A site that mixes exposed strand backbone, positive charges and hydrophobic helical surface poses a problem of fit: one binder must satisfy hydrogen bonds, accommodate charge and bury nonpolar groups within a small area. Here such a site lay on the DUF4878 domain-containing protein of Sphingomonas sp. SORGH_AS_0879, and the binder was a 113-residue nanobody.

Target sequence: MNRFVILAIGCVSVGACSKTEKPEDVARAFIVDNAAGRGAEVLERIDPAVRPLAGMMVAAAPKTATSGPPPHGGIKTVEVLDTKTVDPDYAIVETVSHFGDGTEVSRTAKLRRVDGKWYITM

Starting nanobody: QVQLQESGGGLVQPGGSLRLSCAASGTTYIFLVMGWYRQAPGKERELVASIITGGFLNYAESVEGRFTISRDNVKNTLYLQMNSLKPEDTAMYYCRDENYDSWGQGTQVTVSS

Predicted complex (target, then binder):
Amino acid sequence: MNRFVILAIGCVSVGACSKTEKPEDVARAFIVDNAAGRGAEVLERIDPAVRPLAGMMVAAAPKTATSGPPPHGGIKTVEVLDTKTVDPDYAIVETVSHFGDGTEVSRTAKLRRVDGKWYITM
Amino acid sequence: QVQLQESGGGLVQPGGSLRLSCAASGTTYIFLVMGWYRQAPGKERELVASIITGGFLNYAESVEGRFTISRDNVKNTLYLQMNSLKPEDTAMYYCRDENYDSWGQGTQVTVSS
Repeated sequence: MNRFVILAIGCVSVGACSKTEKPEDVARAFIVDNAAGRGAEVLERIDPAVRPLAGMMVAAAPKTATSGPPPHGGIKTVEVLDTKTVDPDYAIVETVSHFGDGTEVSRTAKLRRVDGKWYITM
Repeated sequence: QVQLQESGGGLVQPGGSLRLSCAASGTTYIFLVMGWYRQAPGKERELVASIITGGFLNYAESVEGRFTISRDNVKNTLYLQMNSLKPEDTAMYYCRDENYDSWGQGTQVTVSS
């Protein structure tokens, strides 16, 4: 009787979270949203523990998308080179962004899992 | 190890303009929050402007409307456009990376009276 444990807890997130969003998917989306100037989407992907610093900085209404042409012809793809899970709640994702003008930029994302969701962290 | 290098300081007349640059190197990590600080002789270092990745901006009250912070993620470079400079803006200006608590060596801005 006492060994019967209900472990069927799925990800039930307000805001249409996919319960299978992986750390590399979060990193890719963050980089794409950041390059597109989608600031509200970017902020929502930042670790809640880091947000007090960012939230103090957005007390005056946050800017959303920029209106100019995207730099370097915009991001065409974000290639994930490696995902390393340091522990169950911490991941490092290595990426290369490929821009329309042929520019390539390497970026390494640190991610932390909070309540079953992955966030960009410091 | 993250390395920050400021440039673009100098001597300018009141009402003039300068553009500061901060080149970041030594890492591929994403910088979430970067900023400019300044320190005048005999005073404490103070925040001038900061930028959150995604373009969210914050300014000290004393510089709002005159200074513009911006960032080029491809060059990994932070900028501070300083317009309508006043003698009170005379200070050593430092670039800071809040993620890794790194500082540059500073660049001097002097606004002549």

The effect of each edit was inferred from predicted structures, so contacts and outcomes alike were computed, not measured. Numbering is sequential along each chain rather than by an antibody scheme.

In the starting model, CDR1 lay against the target strand spanning S106 to K110, with backbone hydrogen bonds to T108. CDR2 covered target helix residues including F30, N34, L43 and M57, while CDR3 touched target M122. Each variant was made from, and compared with, the best design so far, called the current lead.

## Variant 1: Y29F

The CDR1 edit Y29F ranked lower than the starting design and was dropped. Binder Y29 had rested against target T108 and K110, whereas the variant could not be placed reliably. Phenylalanine lacks only the hydroxyl, which suggested that a polar group was useful beside the lysine.

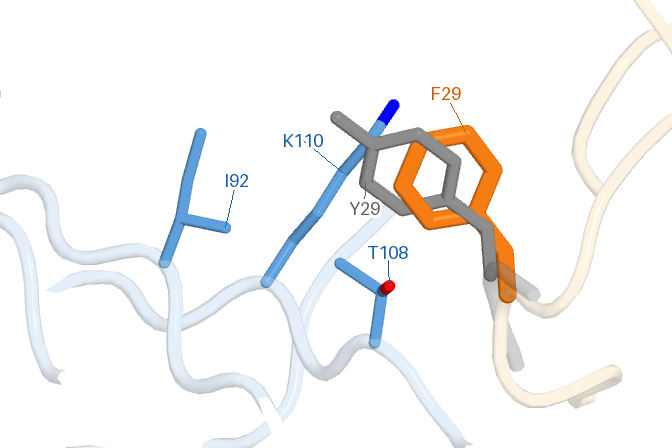
Y29F near target I92, T108 and K110, with the old side chain gray, the new one orange and target residues blue. In every panel, a dashed line is a polar contact in that particular model; the discussion ignores those that don't recur across predictions.

## Variant 2: T28I and I30V

Together, T28I and I30V in CDR1 were predicted to be severely damaging, and the starting design stayed. Both original residues had formed backbone hydrogen bonds with target T108, and binder I30 had also contacted target F30, R107 and A109. The edits removed a hydroxyl and shortened a hydrophobic side chain, but with no dependable pose and two simultaneous changes, neither could be blamed.

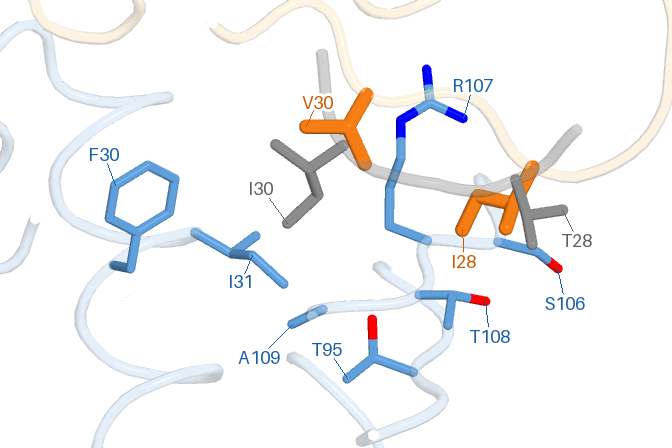
T28I and I30V, overlaid on the earlier design's pose, beside target F30, R107, T108 and A109.

## Variant 3: Y29D

With Y29D, predicted affinity rose sharply, and this variant became the current lead. Where tyrosine had only leaned on target T108 and K110, aspartate formed a salt bridge with K110. Despite some lost packing nearby, binder I30 gained contacts with target I31 and I120, and binder F31 reached target I46. Charge pairing, perhaps with better seating of CDR1, was the likely cause.

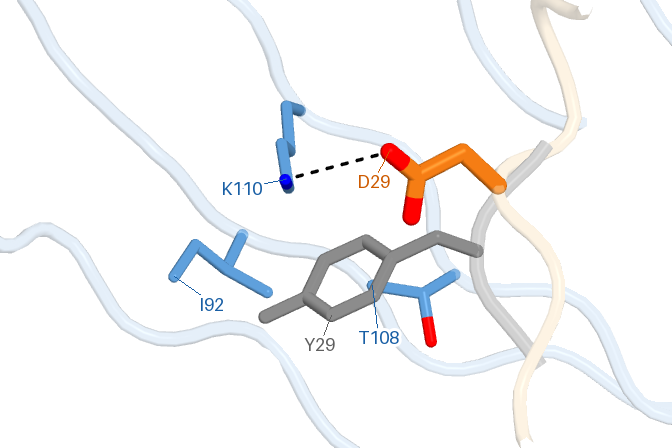
Y29D beside target I92, T108 and K110.

## Variant 4: L57T

In CDR2, L57T ranked lower and was not kept. The leucine had only grazed target V58, A59 and A60, and the smaller, more polar threonine was similarly peripheral, near target M57, A60 and A61. These faint contacts did not explain the decline.

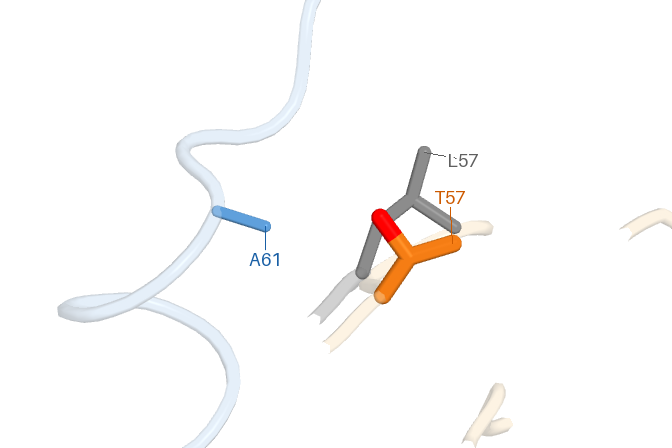
L57T next to target A61.

## Variant 5: I30Y, G54D and N99Y

Predicted affinity fell steeply when I30Y, G54D and N99Y were combined, and all were discarded. Binder Y30 gained a hydrogen bond to target N34 but lost the backbone bond to T108 and packing against I31, A109 and I120. In CDR2, D54 lacked the glycine's backbone bond to target N34, while Y99 in CDR3 added contact with target V50. A ring too bulky for position 30 was a plausible cause, though not an isolated one.

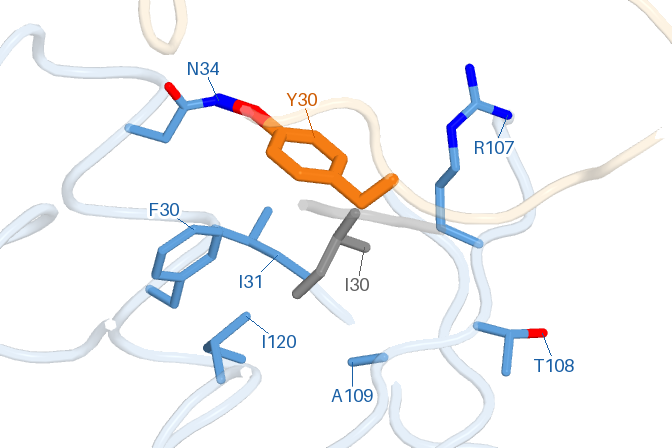
I30Y among target F30, I31, N34, T108, A109 and I120.

## Variant 6: T28S, I30F and T53I

A variant carrying T28S, I30F and T53I ranked below the current lead. The pose shifted, with binder S28 hydrogen bonding to target T108 and binder I53, in CDR2, touching target F30, N34 and V42. However, the new phenylalanine lost position 30's backbone bond to target T108, and binder F31 left target I46, I120 and M122. Again, an aromatic residue at 30 accompanied a disturbed CDR1.

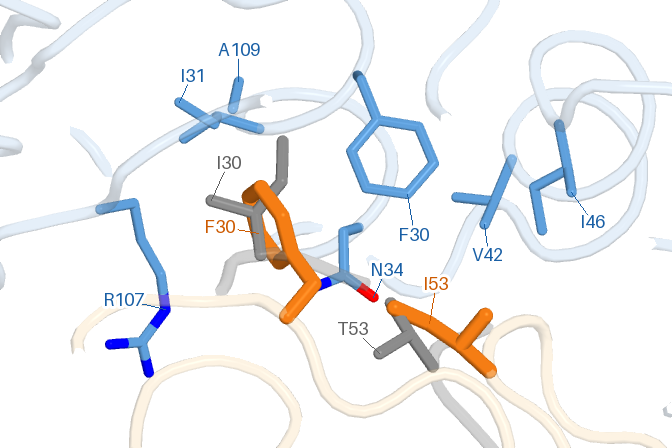
I30F and T53I with target F30, I31, N34, V42 and R107.

## Variant 7: D29S, I30V and L57T

The combination of D29S, I30V and L57T was predicted to be damaging and was set aside. Neutral serine gave up the salt bridge to target K110, and binder T57 made no consistent contact. Binder V30 preserved the backbone bond and most of the isoleucine's packing. The lost charge and L57T, already unfavorable alone, were therefore the likelier causes.

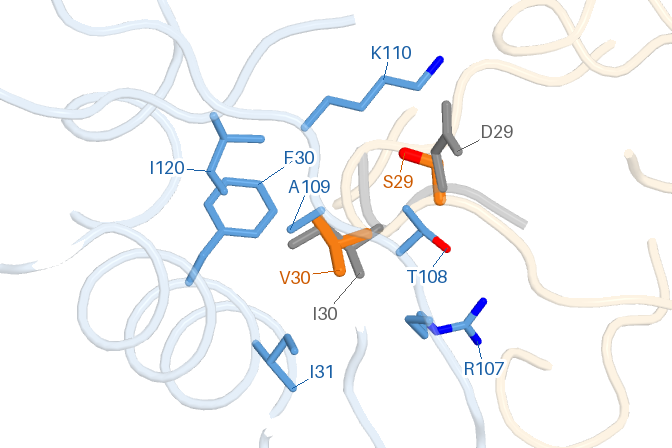
I30V and D29S near target F30, T108, K110 and I120.

## Variant 8: I52L

The CDR2 edit I52L lowered predicted affinity, leaving the current lead in place. Both isomers contacted target A54, and the only other change was that binder R71 no longer sat close to the similarly charged target R107. The contacts thus offered no explanation, although side-chain branching may have mattered.

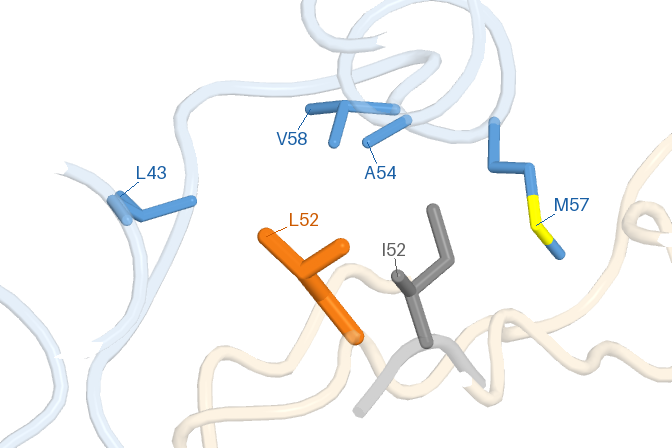
I52L among target L43, A54, M57 and V58.

## Variant 9: I30V, G54D and G55L

The combination of I30V, G54D and G55L was predicted to be advantageous, and all three entered the current lead. Binder G55 in CDR2 had scarcely reached target K63; leucine made a backbone hydrogen bond with it and packed against target N34, G37 and V42. Binder D54 and T53 both hydrogen bonded to target N34, while binder V30 kept most of its hydrophobic contacts. Covering more surface at position 55 was an attractive explanation, but the gain belonged to the set.

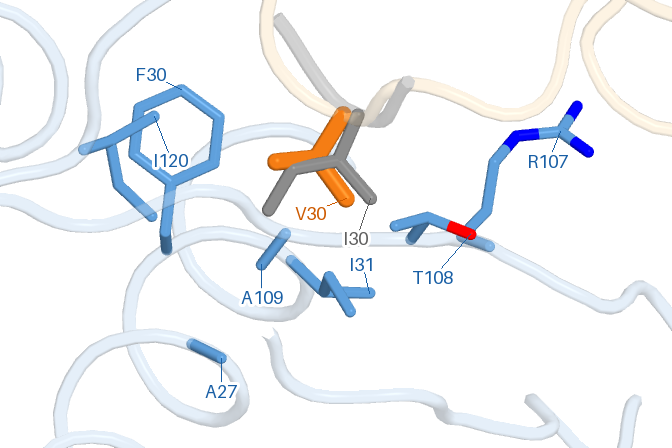
I30V surrounded by target F30, I31, R107, A109 and I120.

## Variant 10: D54Q, L57V and Y100Q

The edits D54Q, L57V and Y100Q were predicted to be tolerated, ranking about level with the current lead, which was retained. Binder Q54 lost the hydrogen bond to target N34, while position 57 and CDR3 position 100 had little target contact before or after. The aspartate's bond therefore appeared dispensable, unless the other edits offset its loss.

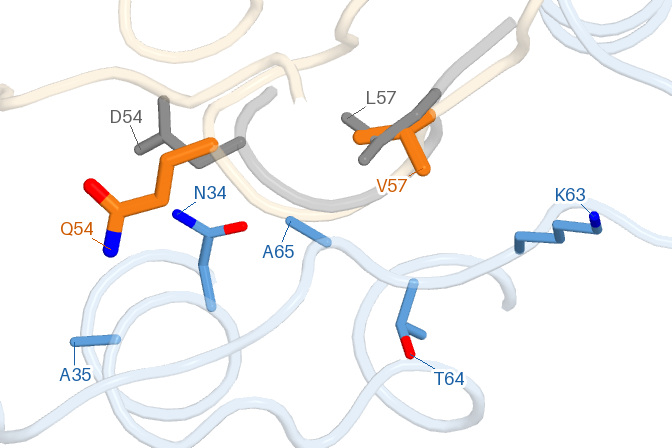
L57V and D54Q near target N34, A35 and K63.

## Variant 11: D29S, F31I and L57T

Introducing D29S, F31I and L57T gave a variant that ranked far lower and was discarded. The salt bridge to target K110 disappeared. Binder F31 in CDR1 had lain across target I46, V50, I120 and M122, but isoleucine held no stable contact there, and binder T57 merely brushed target K63. Losing a charge pair and a hydrophobic anchor together probably accounted for the size of the fall.

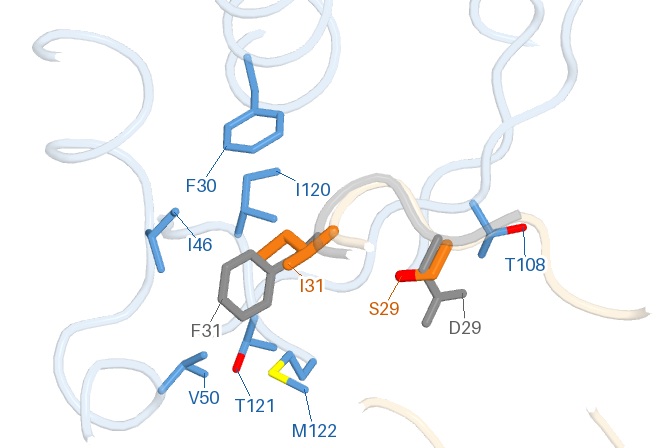
F31I and D29S with target I46, V50, T108, I120 and M122.

## Variant 12: T28I and F31L

Pairing T28I with F31L raised predicted affinity, and both were carried forward. Binder I28 kept the backbone bond to target T108 and added packing against R107, whose side chain has a long aliphatic stretch. Binder L31 contacted target I46, I120, T121 and M122, and binder V33 gained target L53. Leucine branches farther from the backbone than isoleucine, which may have suited this patch, though neither edit was tested alone. The current lead now held both edits of variant 2, so their effect evidently depended on the surrounding sequence.

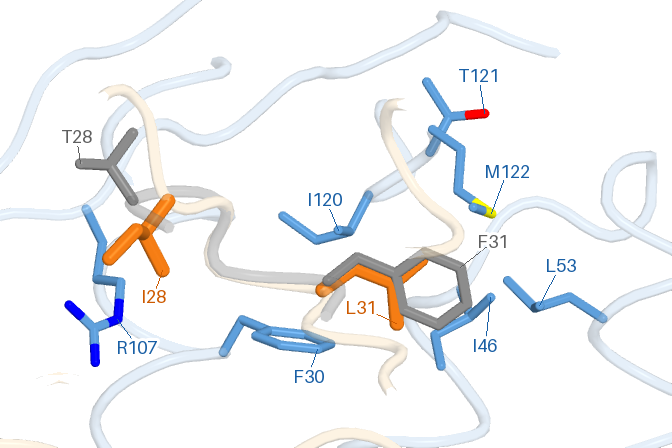
F31L and T28I with target I46, L53, R107, I120 and M122.

## Variant 13: L57T

In this background, L57T left predicted affinity essentially unchanged and was not adopted. Binder L57 now had a backbone hydrogen bond to target A61 and contact with K63, both of which threonine lost. New packing elsewhere, against target N34, K110 and M122, may have compensated. The contrast with variant 4 again pointed to context.

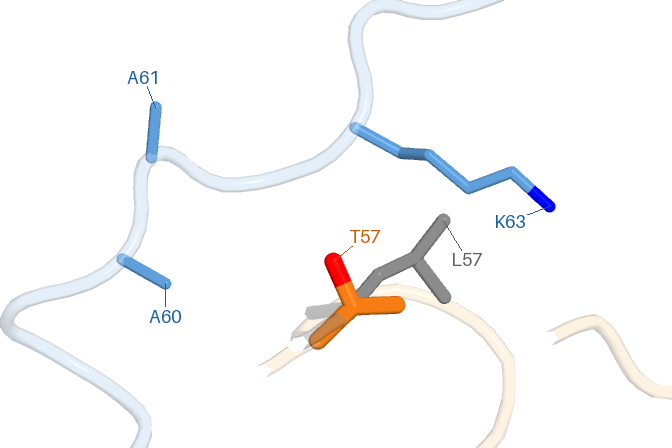
L57T beside target A60, A61 and K63.

## Variant 14: I28T, D29S and L55G

With I28T, D29S and L55G, the design ranked far below the current lead. Backbone bonds to target T108 and K63 survived, but the edited side chains lost their packing against target R107, N34, G37 and V42, along with the K110 salt bridge. The pose shifted, and binder I52 left target M57. Backbone pairing was apparently insufficient without these side chains.

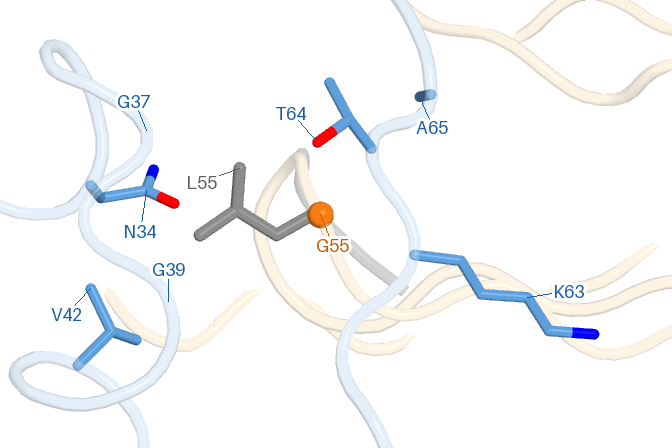
L55G near target N34, G37, V42 and K63.

## Variant 15: D29S, L31N and D54W

The set D29S, L31N and D54W was predicted to be highly damaging and was rejected. It removed the charge facing target K110, made the residue facing target I46 and I120 polar, and replaced a hydrogen-bonding partner of target N34 with a large ring. Any of these could have hurt, but the modelled placement was too uncertain to reveal new contacts.

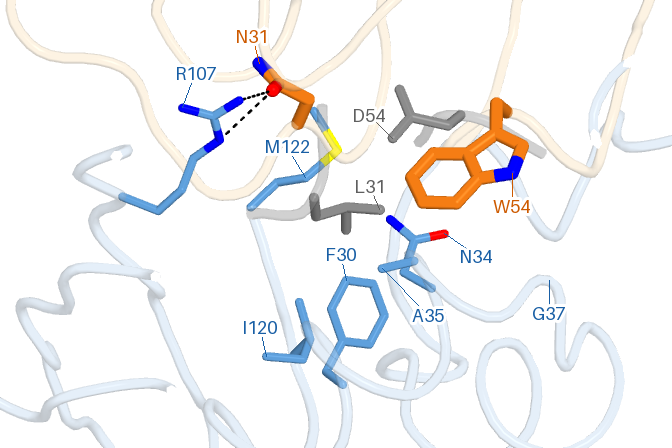
L31N and D54W with target F30, N34, I120 and M122.

## Variant 16: L31K and N58A

Predicted affinity dropped greatly with L31K and N58A, so neither was kept. Binder K31 still touched target I46 and I120 and hydrogen bonded to the T121 backbone, but lost M122. The nanobody moved, breaking the salt bridge to target K110 and contacts with L53 and M57. Since CDR2 position 58 was marginal in both models, a charge on hydrophobic surface seemed the more probable cause.

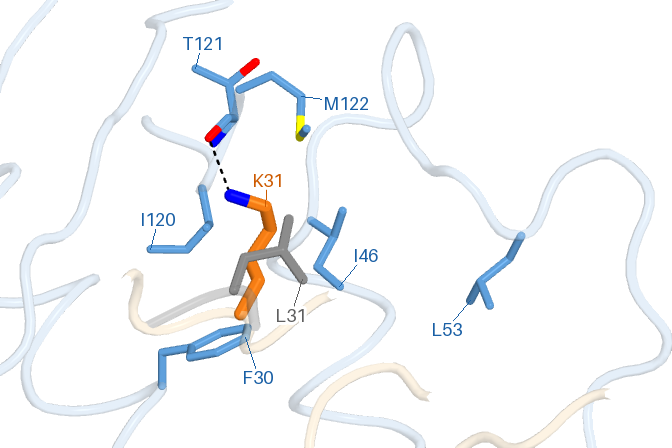
L31K among target I46, L53, I120, T121 and M122.

## Variant 17: T27S, I28A and N99F

The variant with T27S, I28A and N99F ranked lower, and the current lead stood. Binder position 27 made little contact either way, while A28 kept its backbone bond but no longer packed against target R107. Binder F99 added target V50 and L53 to its contact with M122, yet binder L31 and V33 lost M122 and L53, respectively. The ring may have competed with CDR1 for the same surface.

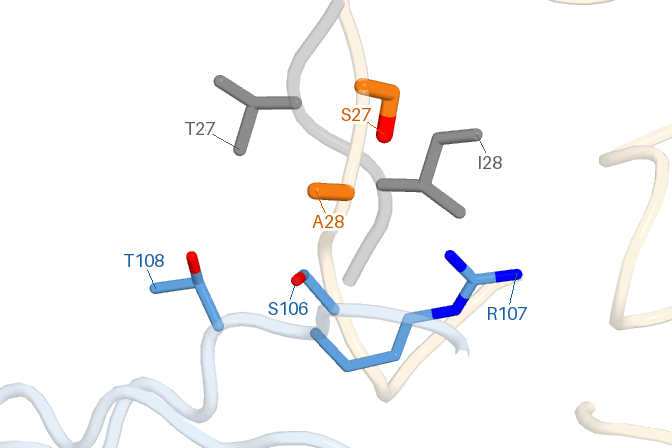
I28A and T27S along target S106, R107 and T108.

## The resulting design and the target's preferences

The best design overall was variant 12, which ranked far above the starting nanobody and had a confidently predicted interface. It carried T28I, Y29D, I30V, F31L, G54D and G55L.

Final sequence: QVQLQESGGGLVQPGGSLRLSCAASGTIDVLLVMGWYRQAPGKERELVASIITDLFLNYAESVEGRFTISRDNVKNTLYLQMNSLKPEDTAMYYCRDENYDSWGQGTQVTVSS

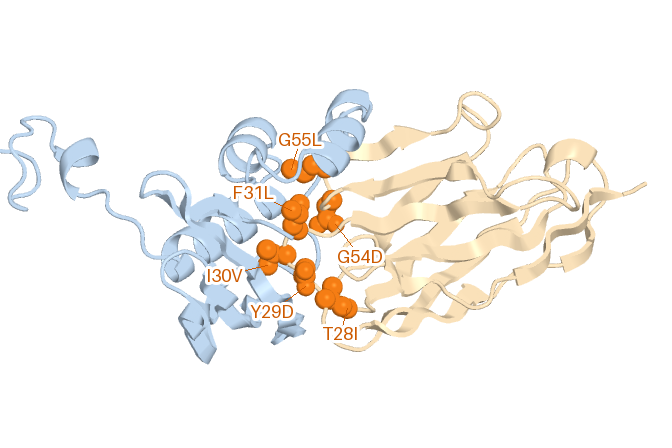
The final complex, with the target pale blue, the binder pale orange and side chains that differ from the start as orange spheres.

The predictions favored an interface carried by binder positions 28 to 31, with the backbones of 28 and 30 hydrogen bonded to target T108. The clearest preference was for aspartate at 29, opposite target K110, the only gain traced to a single edit. Around it, combined edits supported moderately sized aliphatic residues: isoleucine at 28 against target R107, valine or isoleucine at 30 against target F30, I31 and A109, and leucine at 31, where phenylalanine also packed, against target I46, I120 and M122.

In CDR2, the favored arrangement placed leucine at 55 against target G37 and V42, with polar residues at 53 and 54 near target N34 and the unedited binder F56 against target L43 and M57. Isoleucine was preferred to leucine at 52, and no replacement of binder L57 brought a gain.

The predictions argued against removing the negative charge at binder position 29 and, less certainly because these edits came in combinations, against aromatic rings at 30 or 99, isoleucine, asparagine or lysine at 31, and trimming the hydrophobic side chains at 28 and 55.